An aspartate on a loop of the target, a glycosyltransferase from Bacillota, offers a charged foothold beside a patch of mostly hydrophobic strand and helix residues. The binder is a 121-residue nanobody, numbered sequentially along its chain rather than by an antibody scheme. All structures and changes in binding described here are computed, not measured.

Target sequence: MKMEKTISKPKILIVHNYYQIPGGEDTVVANETKLLKQKGHEVVFYSRNNSELKDLNLFQKLCLPFTTVFSIKTYREVKEVIKKQNIDIVHVHNTLNLISPSVYYAAFACKVPVVQTIHNFRMLCPAATFYRNGNICEDCTSKGLKCAIKYSCYRQSKLQTIACVVTLKLHRFFGTYKKLNYICLTEFNMLKLLELNKGKKKIIDPEKVFIKPNFINIE

Starting nanobody: QVQLVETGGGLVQPGGSLRLSCTASGYTSDLSRLNWVRQAPGKGLEWLSGIRELSGRIYYVDSVKGRFTISRDNAKNTLYLQMNSLQPDDTAVYFCARVFFLIFEIPRAYWGQGTQVTVSS

Here is the predicted structure of the unmutated complex.
């Protein structure tokens, strides 16, 4: 039976943290937003931009590891948007460094599901690439996230890498990532993401991981 | 292994009331909505009402607002449709459906077998 045409499309809040220098993810977010609107979704946008980091004083920079783990500003603002705009789904692209995983908790508090698009391997590898010094590197999945600090894998900065690692470790511990739905670009990306579960604790719910199809409208 | 089973259909006189039940089991998702849909003889599918599984937010088509009430009992995994002021044109097979919305995909739907409702003197 074909119900798809008779049921209204969910209203989507797109959440993205822009890098200081525009990257390919920004274009993907823009294109996916356009596609969702063409598919009949109402779309609302919430964003932060890492250029804000340039304006931080010393005290704010010292607090950055804590706000990278959980931003009260993002939590309050996203909750307000979800409630006022009657958001049905929160679609997250990037949370680093300003949005933080607090966006997930804003959605949980409002009982709205979260879909996380996986653009890269940053949930497993702070460098996002599984690549270091010309070779494949899987140290963070085989030996532990502290390897990334040793190598300064995030932005070649030990401090920024520590913030990334702490965020990943705490939210893995609290079960944050298990509550999310995931869209992976390929089966390979899905299998790599699921490697998070090979340890002692299930970090990802395998039943909530999906592969993004080529866009085909099947009737 | 998603299963949906409708019960509570039957014959009722015009102006009467009927409560449909749907027991929903198997895989669920916070991206899903439970729905009531009907198909009158020789007609297409007509969506009536839905409830989001995570939030409990409720939706109705305008033509049934005020007459039909959707509700659920999470402890029993049961969805209800209370139908009041029934008329002969409400005669249909009533289906319970779990519709799963994933962004960028055609929604996936899981259907029950349906229960017949007949409104006749």
């Amino acid at each position: 039976m074909k119900m798809e045409k008779t049921i209204s499309k969910p209203k989507i809040l797109i959440v993205h943290n822009y890098y200081q220098i525009p990257g390919g993810e920004d274009t993907v977010v823009a294109n996916e937003t356009k596609l969702l609107k063409q598919k009949g979704h109402e779309v609302v946008f919430y964003s932060r931009n890492n250029s804000e980091l340039k304006d931080l004083n010393l005290f704010q920079k010292l607090c950055l590891p804590f706000t990278t783990v959980f931003s009260i500003k993002t939590y309050r603002e996203v909750k307000e948007v979800i409630k006022k705009q009657n958001i049905d789904i929160v679609h997250v692209h990037n949370t680093l460094n300003l949005i933080s995983p607090s966006v997930y908790y804003a959605a949980f508090a409002c009982k709205v599901p979260v879909v996380q698009t996986i653009h890269n391997f940053r949930m497993l590898c702070p460098a996002a690439t599984f690549y270091r010094n010309g070779n494949i590197c899987e140290d963070c999945t085989s030996k532990g996230l502290k390897c990334a600090i040793k190598y300064s894998c995030y932005r070649q900065s030990k401090l920024q890498t520590i913030a990334c690692v702490v965020t990943l470790k705490l939210h893995r511990f609290f079960g944050t990532y298990k509550k999310l739905n995931y869209i992976c670009l390929t089966e390979f990306n899905m299998l790599k993401l699921l490697e998070l579960n090979k340890g002692k604790k299930k970090i990802i719910d395998p039943e909530k991981v999906f592969i993004k199809p080529n866009f085909i409208n099947i009737e | 292994q998603v299963q949906l089973v409708e019960t509570g259909g039957g014959l009722v006189q015009p102006g009467g009331s009927l409560r449909l039940s749907c027991t929903a089991s198997g895989y669920t998702s916070d991206l899903s909505r439970l729905n009531w849909v009907r198909q009158a003889p020789g007609k297409g599918l007509e969506w009536l009402s839905g409830i989001r599984e995570l939030s409990g937010r409720i939706y109705y088509v305008d033509s049934v607002k005020g007459r039909f009430t959707i509700s659920r009992d999470n402890a029993k995994n049961t969805l209800y449709l209370q139908m009041n002021s029934l008329q002969p044109d409400d005669t249909a097979v009533y289906f319970c459906a779990r519709v799963f919305f994933l962004i960028f995909e055609i929604p996936r739907a899981y259907w029950g077998q349906g229960t017949q409702v007949t409104v006749s003197s």

That aspartate, Asp88, initially meets Arg52, Arg57 and Tyr59 of the binder's CDR2 loop, while Ile103 and Phe104 of CDR3 cover the hydrophobic patch. Each design mutates the template, meaning the best nanobody so far.

## Design 1

Asp30→Leu/Arg33→Tyr is predicted to weaken binding greatly. In CDR1, Asp30 forms a salt bridge with target Lys208 and a hydrogen bond with Asn181, while binder Arg33 only grazes target Ile7 and Ser8. A leucine side chain can make neither polar interaction, a plausible cost, but the variant cannot be placed reliably and either mutation could be responsible.

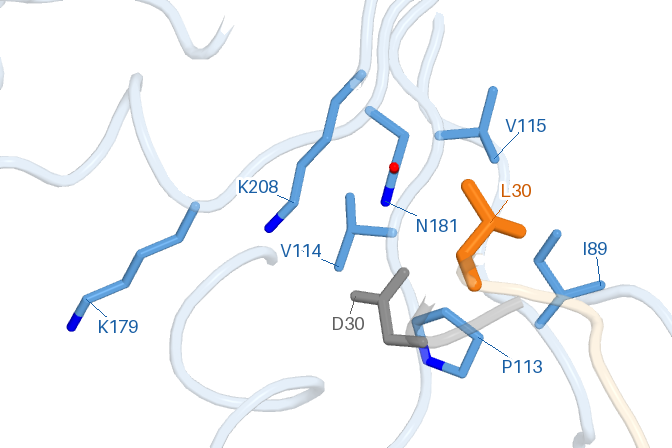
Asp30→Leu near target Asn181 and Lys208, with the old side chain gray, the new one orange and target residues blue. Only one of the repeated predictions is pictured each time, with dashes for its possible hydrogen bonds; the text goes by what most predictions agree on, which may be fewer bonds.

## Design 2

Asp30→Gly/Phe101→Tyr gives a poorer predicted binder. Glycine removes the carboxylate that pairs with target Lys208, and tyrosine adds a hydroxyl to a CDR3 ring lying against nonpolar target Ile7 and Pro10. Both could hurt, though the new contacts are uncertain.

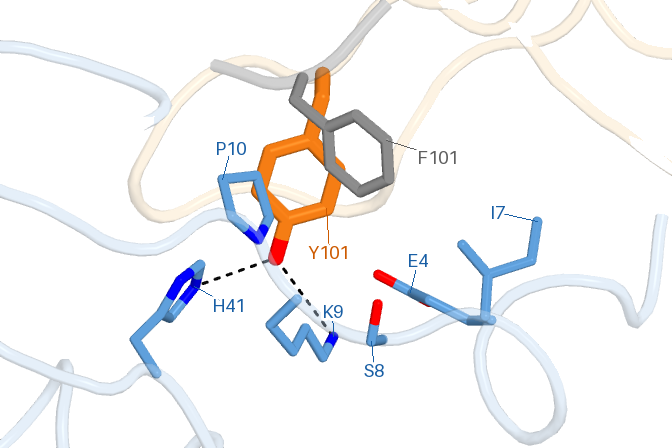
Phe101→Tyr beside target Ile7 and Pro10.

## Design 3

Ser29→Gly/Glu105→Asp is computed to be highly unfavorable. Ser29 in CDR1 merely brushes target Asn181, as Glu105 in CDR3 does target Ile211 and Pro213. These slight contacts do not explain so large a loss, and no dependable complex emerges for the variant.

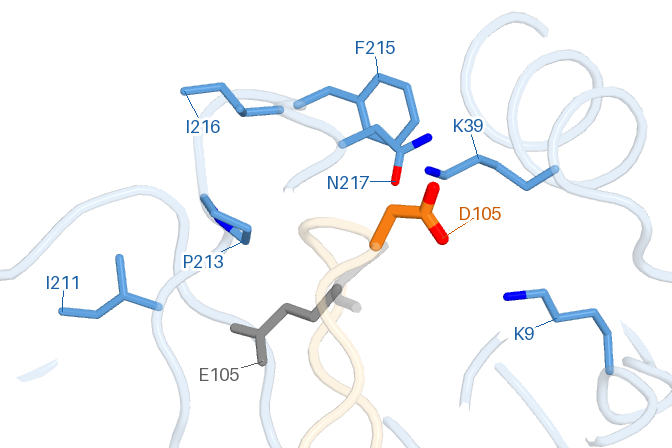
Glu105→Asp, overlaid on the template's pose, near target Ile211 and Pro213.

## Design 4

Leu31→Ile/Ile106→Phe is predicted to impair binding. Leu31 of CDR1 nestles among target Ile89, Pro113, Val115 and Asn181, and Ile106 of CDR3 meets target Glu4, Asn217 and Ile218. Both replacements remain hydrophobic, so shape may be the problem: isoleucine branches nearer the backbone, and phenylalanine is bulkier. The modelled placement is too uncertain to tell.

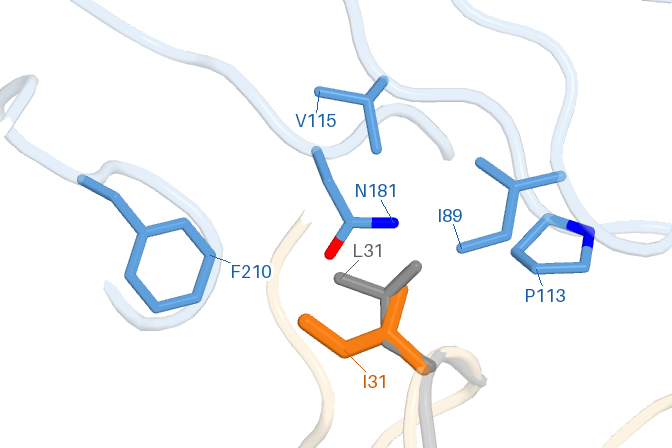
Leu31→Ile among target Ile89, Pro113, Val115 and Asn181.

## Design 5

With Phe100→Tyr/Phe104→Glu, the nanobody is expected to be a much weaker binder. In CDR3, Phe100 has no lasting contact, but Phe104 lies against target Glu32, Leu35, Leu36, His91, Ile183 and Lys212. Glutamate would put a negative charge among hydrophobic side chains and near another glutamate. That is the likelier cause, although the variant's position is unresolved.

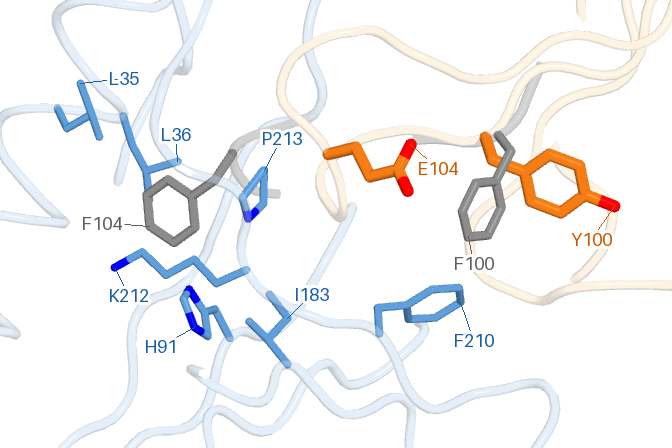
Phe100→Tyr/Phe104→Glu, overlaid on the template's pose, with target Leu35, Leu36, His91 and Ile183.

## Design 6

Ile103→Leu/Ala109→Tyr is predicted to improve binding, and this pair of CDR3 mutations enters the template. Leu103 keeps the contacts with target Ile12, His91, Val115 and Ile183, and trades Leu36 for Ile89. Binder Tyr109 reaches target Met3, where alanine had no stable partner, while binder Phe101 loses target Ile7. A better fit in the patch, added packing against the methionine, or both may account for the gain.

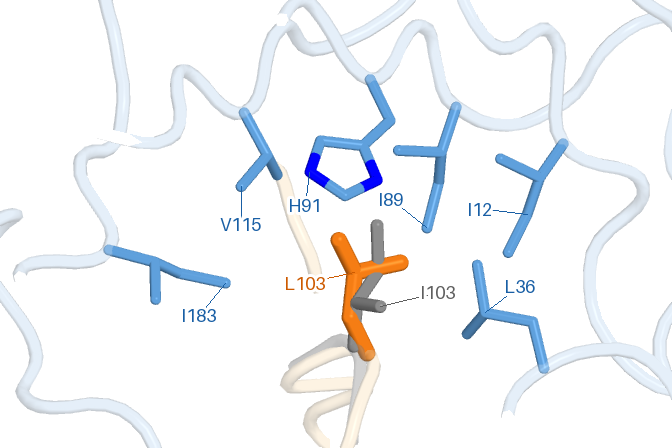
Ile103→Leu among target Ile12, Leu36, Ile89, His91, Val115 and Ile183.

## Design 7

Arg57→Leu/Phe101→Pro makes a far poorer predicted binder, with no trustworthy bound arrangement. Binder Arg57 forms a salt bridge with target Asp88 and a hydrogen bond to the Asn86 backbone, neither of which leucine can supply. Proline removes the ring resting on target Pro10 and may also distort CDR3.

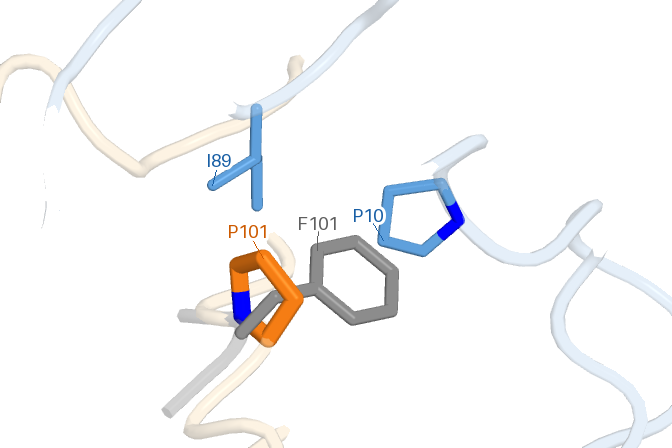
Phe101→Pro beside target Pro10 and Ile89.

## Design 8

Ser29→Ile/Ser55→Lys is predicted to impair binding severely. Binder Ser29 has no persistent partner in this template, and Ser55 in CDR2 lightly touches target Lys111. A new lysine there could be repelled, or either larger side chain could crowd its loop, but there is no reliable structure to check these ideas against.

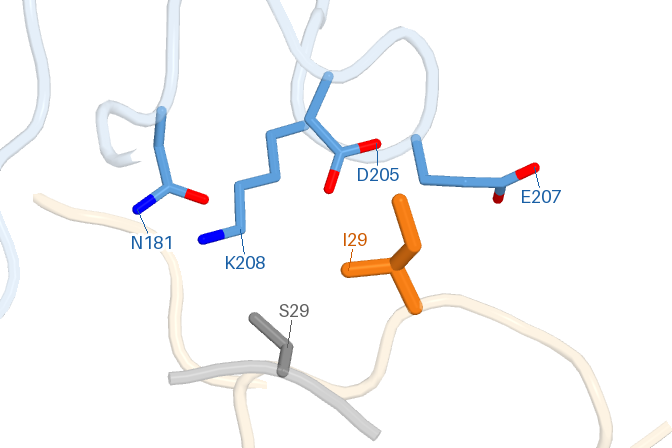
Ser29→Ile, overlaid on the template's pose, near target Asn181, Glu207 and Lys208.

## Design 9

Leu54→Tyr/Tyr109→Ala is computed to be strongly unfavorable and leaves the complex poorly defined. Leu54 of CDR2 fits against target Lys111, Val112 and Pro113, where a tyrosine ring may be too large. Restoring binder Ala109 also removes the side chain that reaches target Met3, so the costs cannot be separated.

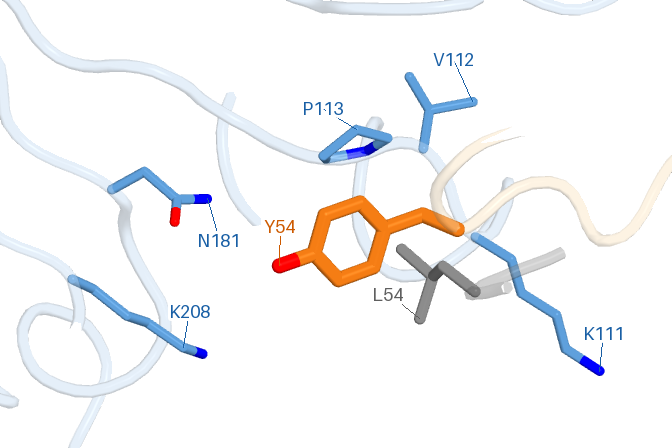
Leu54→Tyr beside target Lys111, Val112 and Pro113.

## Design 10

Tyr59→Phe/Val99→Tyr is predicted to weaken binding. Without its hydroxyl, binder residue 59 loses its hydrogen bond to target Asp88. In CDR3, residue 99 only exchanges a glancing contact with target Met3 for one with Ile7. Packing also lapses between binder Arg57 and target Asn86, and between binder Phe95 and target Met1. The lost hydrogen bond probably contributes, with little gained in return.

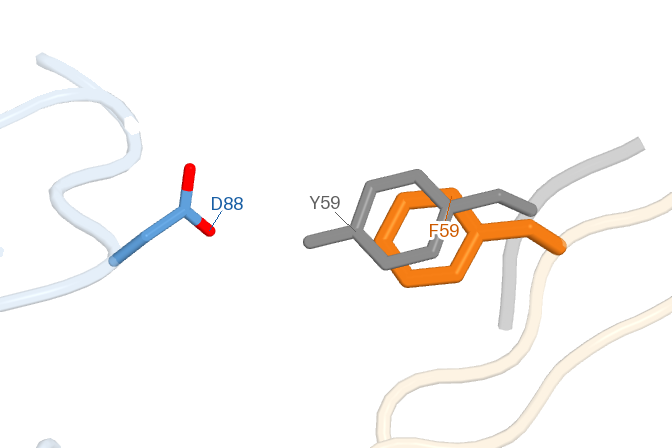
Tyr59→Phe beside target Asp88.

## Design 11

Arg52→Trp/Arg108→Ile yields a better predicted binder, which becomes the template. Binder Arg52 touches target Asp88 and hydrogen-bonds to its backbone. Tryptophan still packs and hydrogen-bonds there while also reaching target Pro10, suggesting that a broad ring with an NH donor suits this partly polar edge. Binder Tyr59 gains packing against target Asp88, although framework Phe95 and Trp111 lose target Met1. Residue 108 of CDR3 has no steady partner in either form, but could contribute indirectly.

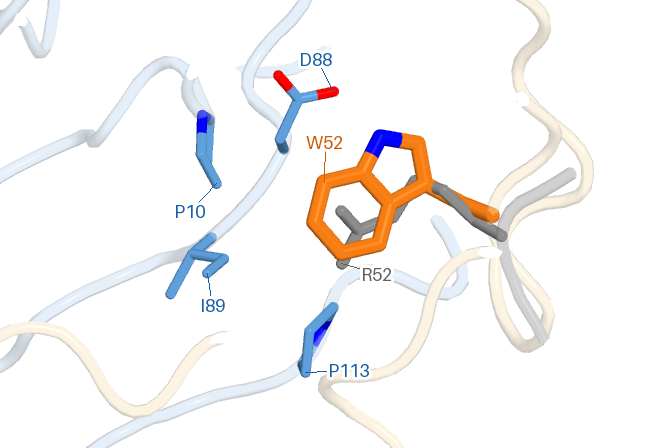
Arg52→Trp with target Pro10, Asp88 and Ile89.

## Design 12

Leu103→Val/Phe104→Leu leaves predicted binding about the same, so the template stays. Valine keeps target Ile89 and His91 and gains Leu36, but gives up Ile12, Val115 and Ile183. Binder Leu104 retains packing only with target Glu32 and Leu36, adding a hydrogen bond from its backbone to target Lys39. That bond, and a new contact between binder Tyr109 and target Ile7, may offset the smaller hydrophobic surface.

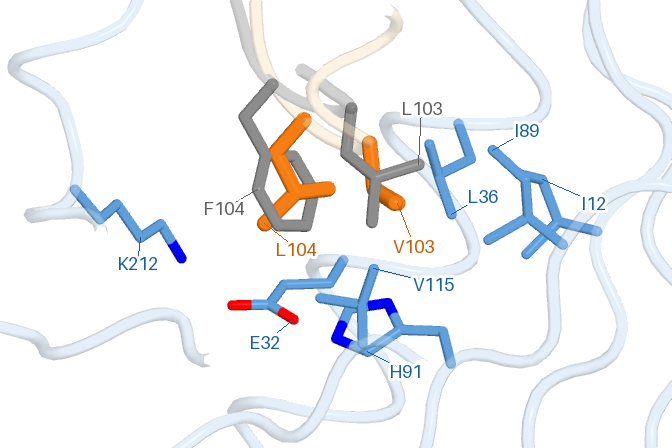
Leu103→Val/Phe104→Leu among target Glu32, Leu36, Ile89 and His91.

## Design 13

The Trp52→Arg/Glu105→Asp variant is expected to be a far weaker binder, and its placement is uncertain. It removes the tryptophan from target Pro10 and Asp88 and shortens a side chain now resting on target Pro213. Earlier templates accommodate Arg52, whereas Glu105→Asp also accompanies the large loss in design 3. Suspicion therefore falls on the aspartate, though it is not tested alone.

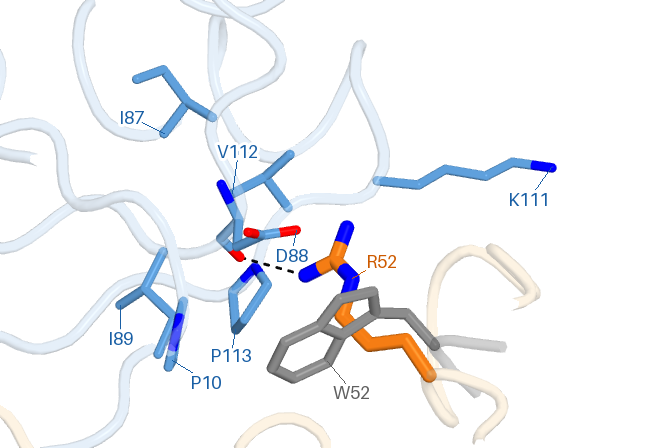
Trp52→Arg with target Pro10, Asp88 and Ile89.

## Design 14

Ser55→Ile/Pro107→Thr is predicted to weaken binding sharply. Binder Ser55 now sits against target Lys111, their backbones hydrogen-bonded, and Pro107 of CDR3 contacts target Glu4. As in design 8, a larger residue 55 may obstruct this close approach, while losing proline may loosen CDR3. No convincing pose is available to distinguish the two.

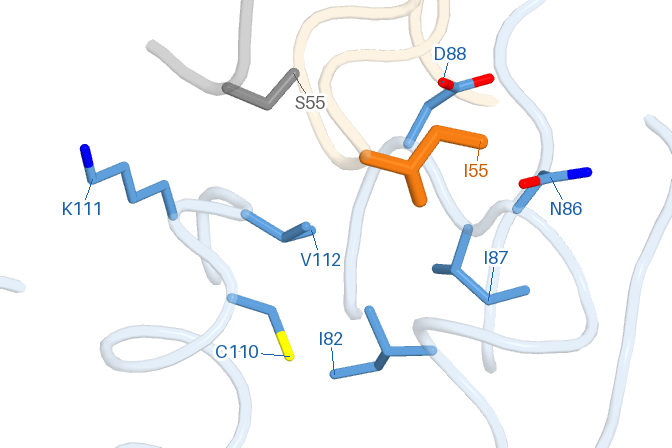
Ser55→Ile, overlaid on the template's pose, near target Cys110, Lys111 and Val112.

## Design 15

Phe100→Ile/Ile106→Pro is predicted to strengthen binding, and both mutations are kept. Neither new CDR3 residue holds a target contact; beforehand, Phe100 has none and Ile106 only skims target Glu4. Elsewhere, binder Phe95 and Trp111 regain target Met1, and binder Phe104 shifts from target Pro213 to Lys212. Contacts at the mutated positions do not explain the gain, which may reflect a change in loop shape or stiffness.

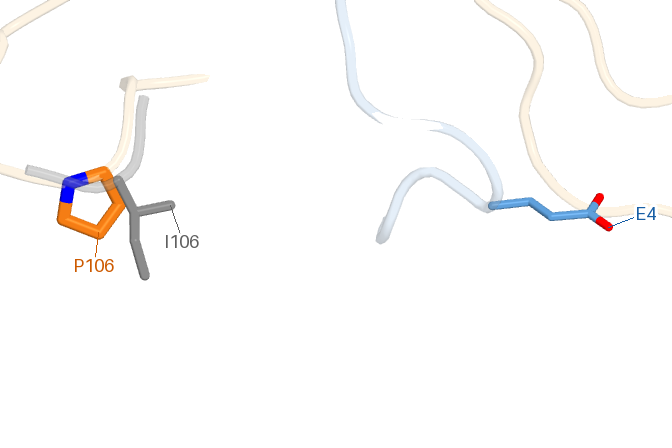
Ile106→Pro near target Glu4.

## What the target asks of a binder

Design 15 is the best overall and a far better predicted binder than the start. It carries Arg52→Trp/Phe100→Ile/Ile103→Leu/Ile106→Pro/Arg108→Ile/Ala109→Tyr.

Final nanobody: QVQLVETGGGLVQPGGSLRLSCTASGYTSDLSRLNWVRQAPGKGLEWLSGIWELSGRIYYVDSVKGRFTISRDNAKNTLYLQMNSLQPDDTAVYFCARVIFLLFEPPIYYWGQGTQVTVSS

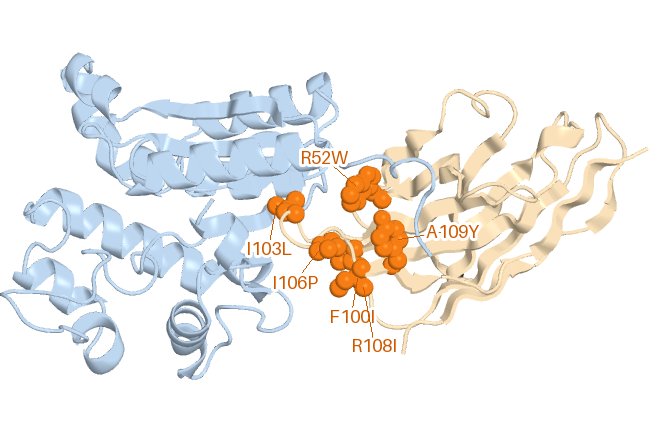
The final complex, with the target pale blue, the binder pale orange and side chains that differ from the start as orange spheres.

The predictions favor a hydrophobic center, with binder Leu103 and Phe104 covering the patch around target Leu36 and His91; valine and leucine together serve about as well. Around them, binder Leu31 and Leu54 lie against target Pro113, binder Phe101 and Leu102 meet target Pro10 and Phe210 respectively, and nonpolar framework residues receive target Met1 and Met3.

At the rim, they favor matched polar partners: binder Trp52, Arg57 and Tyr59 around target Asp88, an acidic residue 30 facing target Lys208, and a small serine at 55 beside target Lys111. Changes to CDR3 residues with little direct contact also accompany predicted gains, so the loop's shape deserves attention.

Because the mutations come in pairs, individual warnings are inferences. The predictions argue against a negative charge at binder position 104, added bulk at 54 or 55, shortening Glu105, and stripping the polar groups from positions 30, 57 or 59.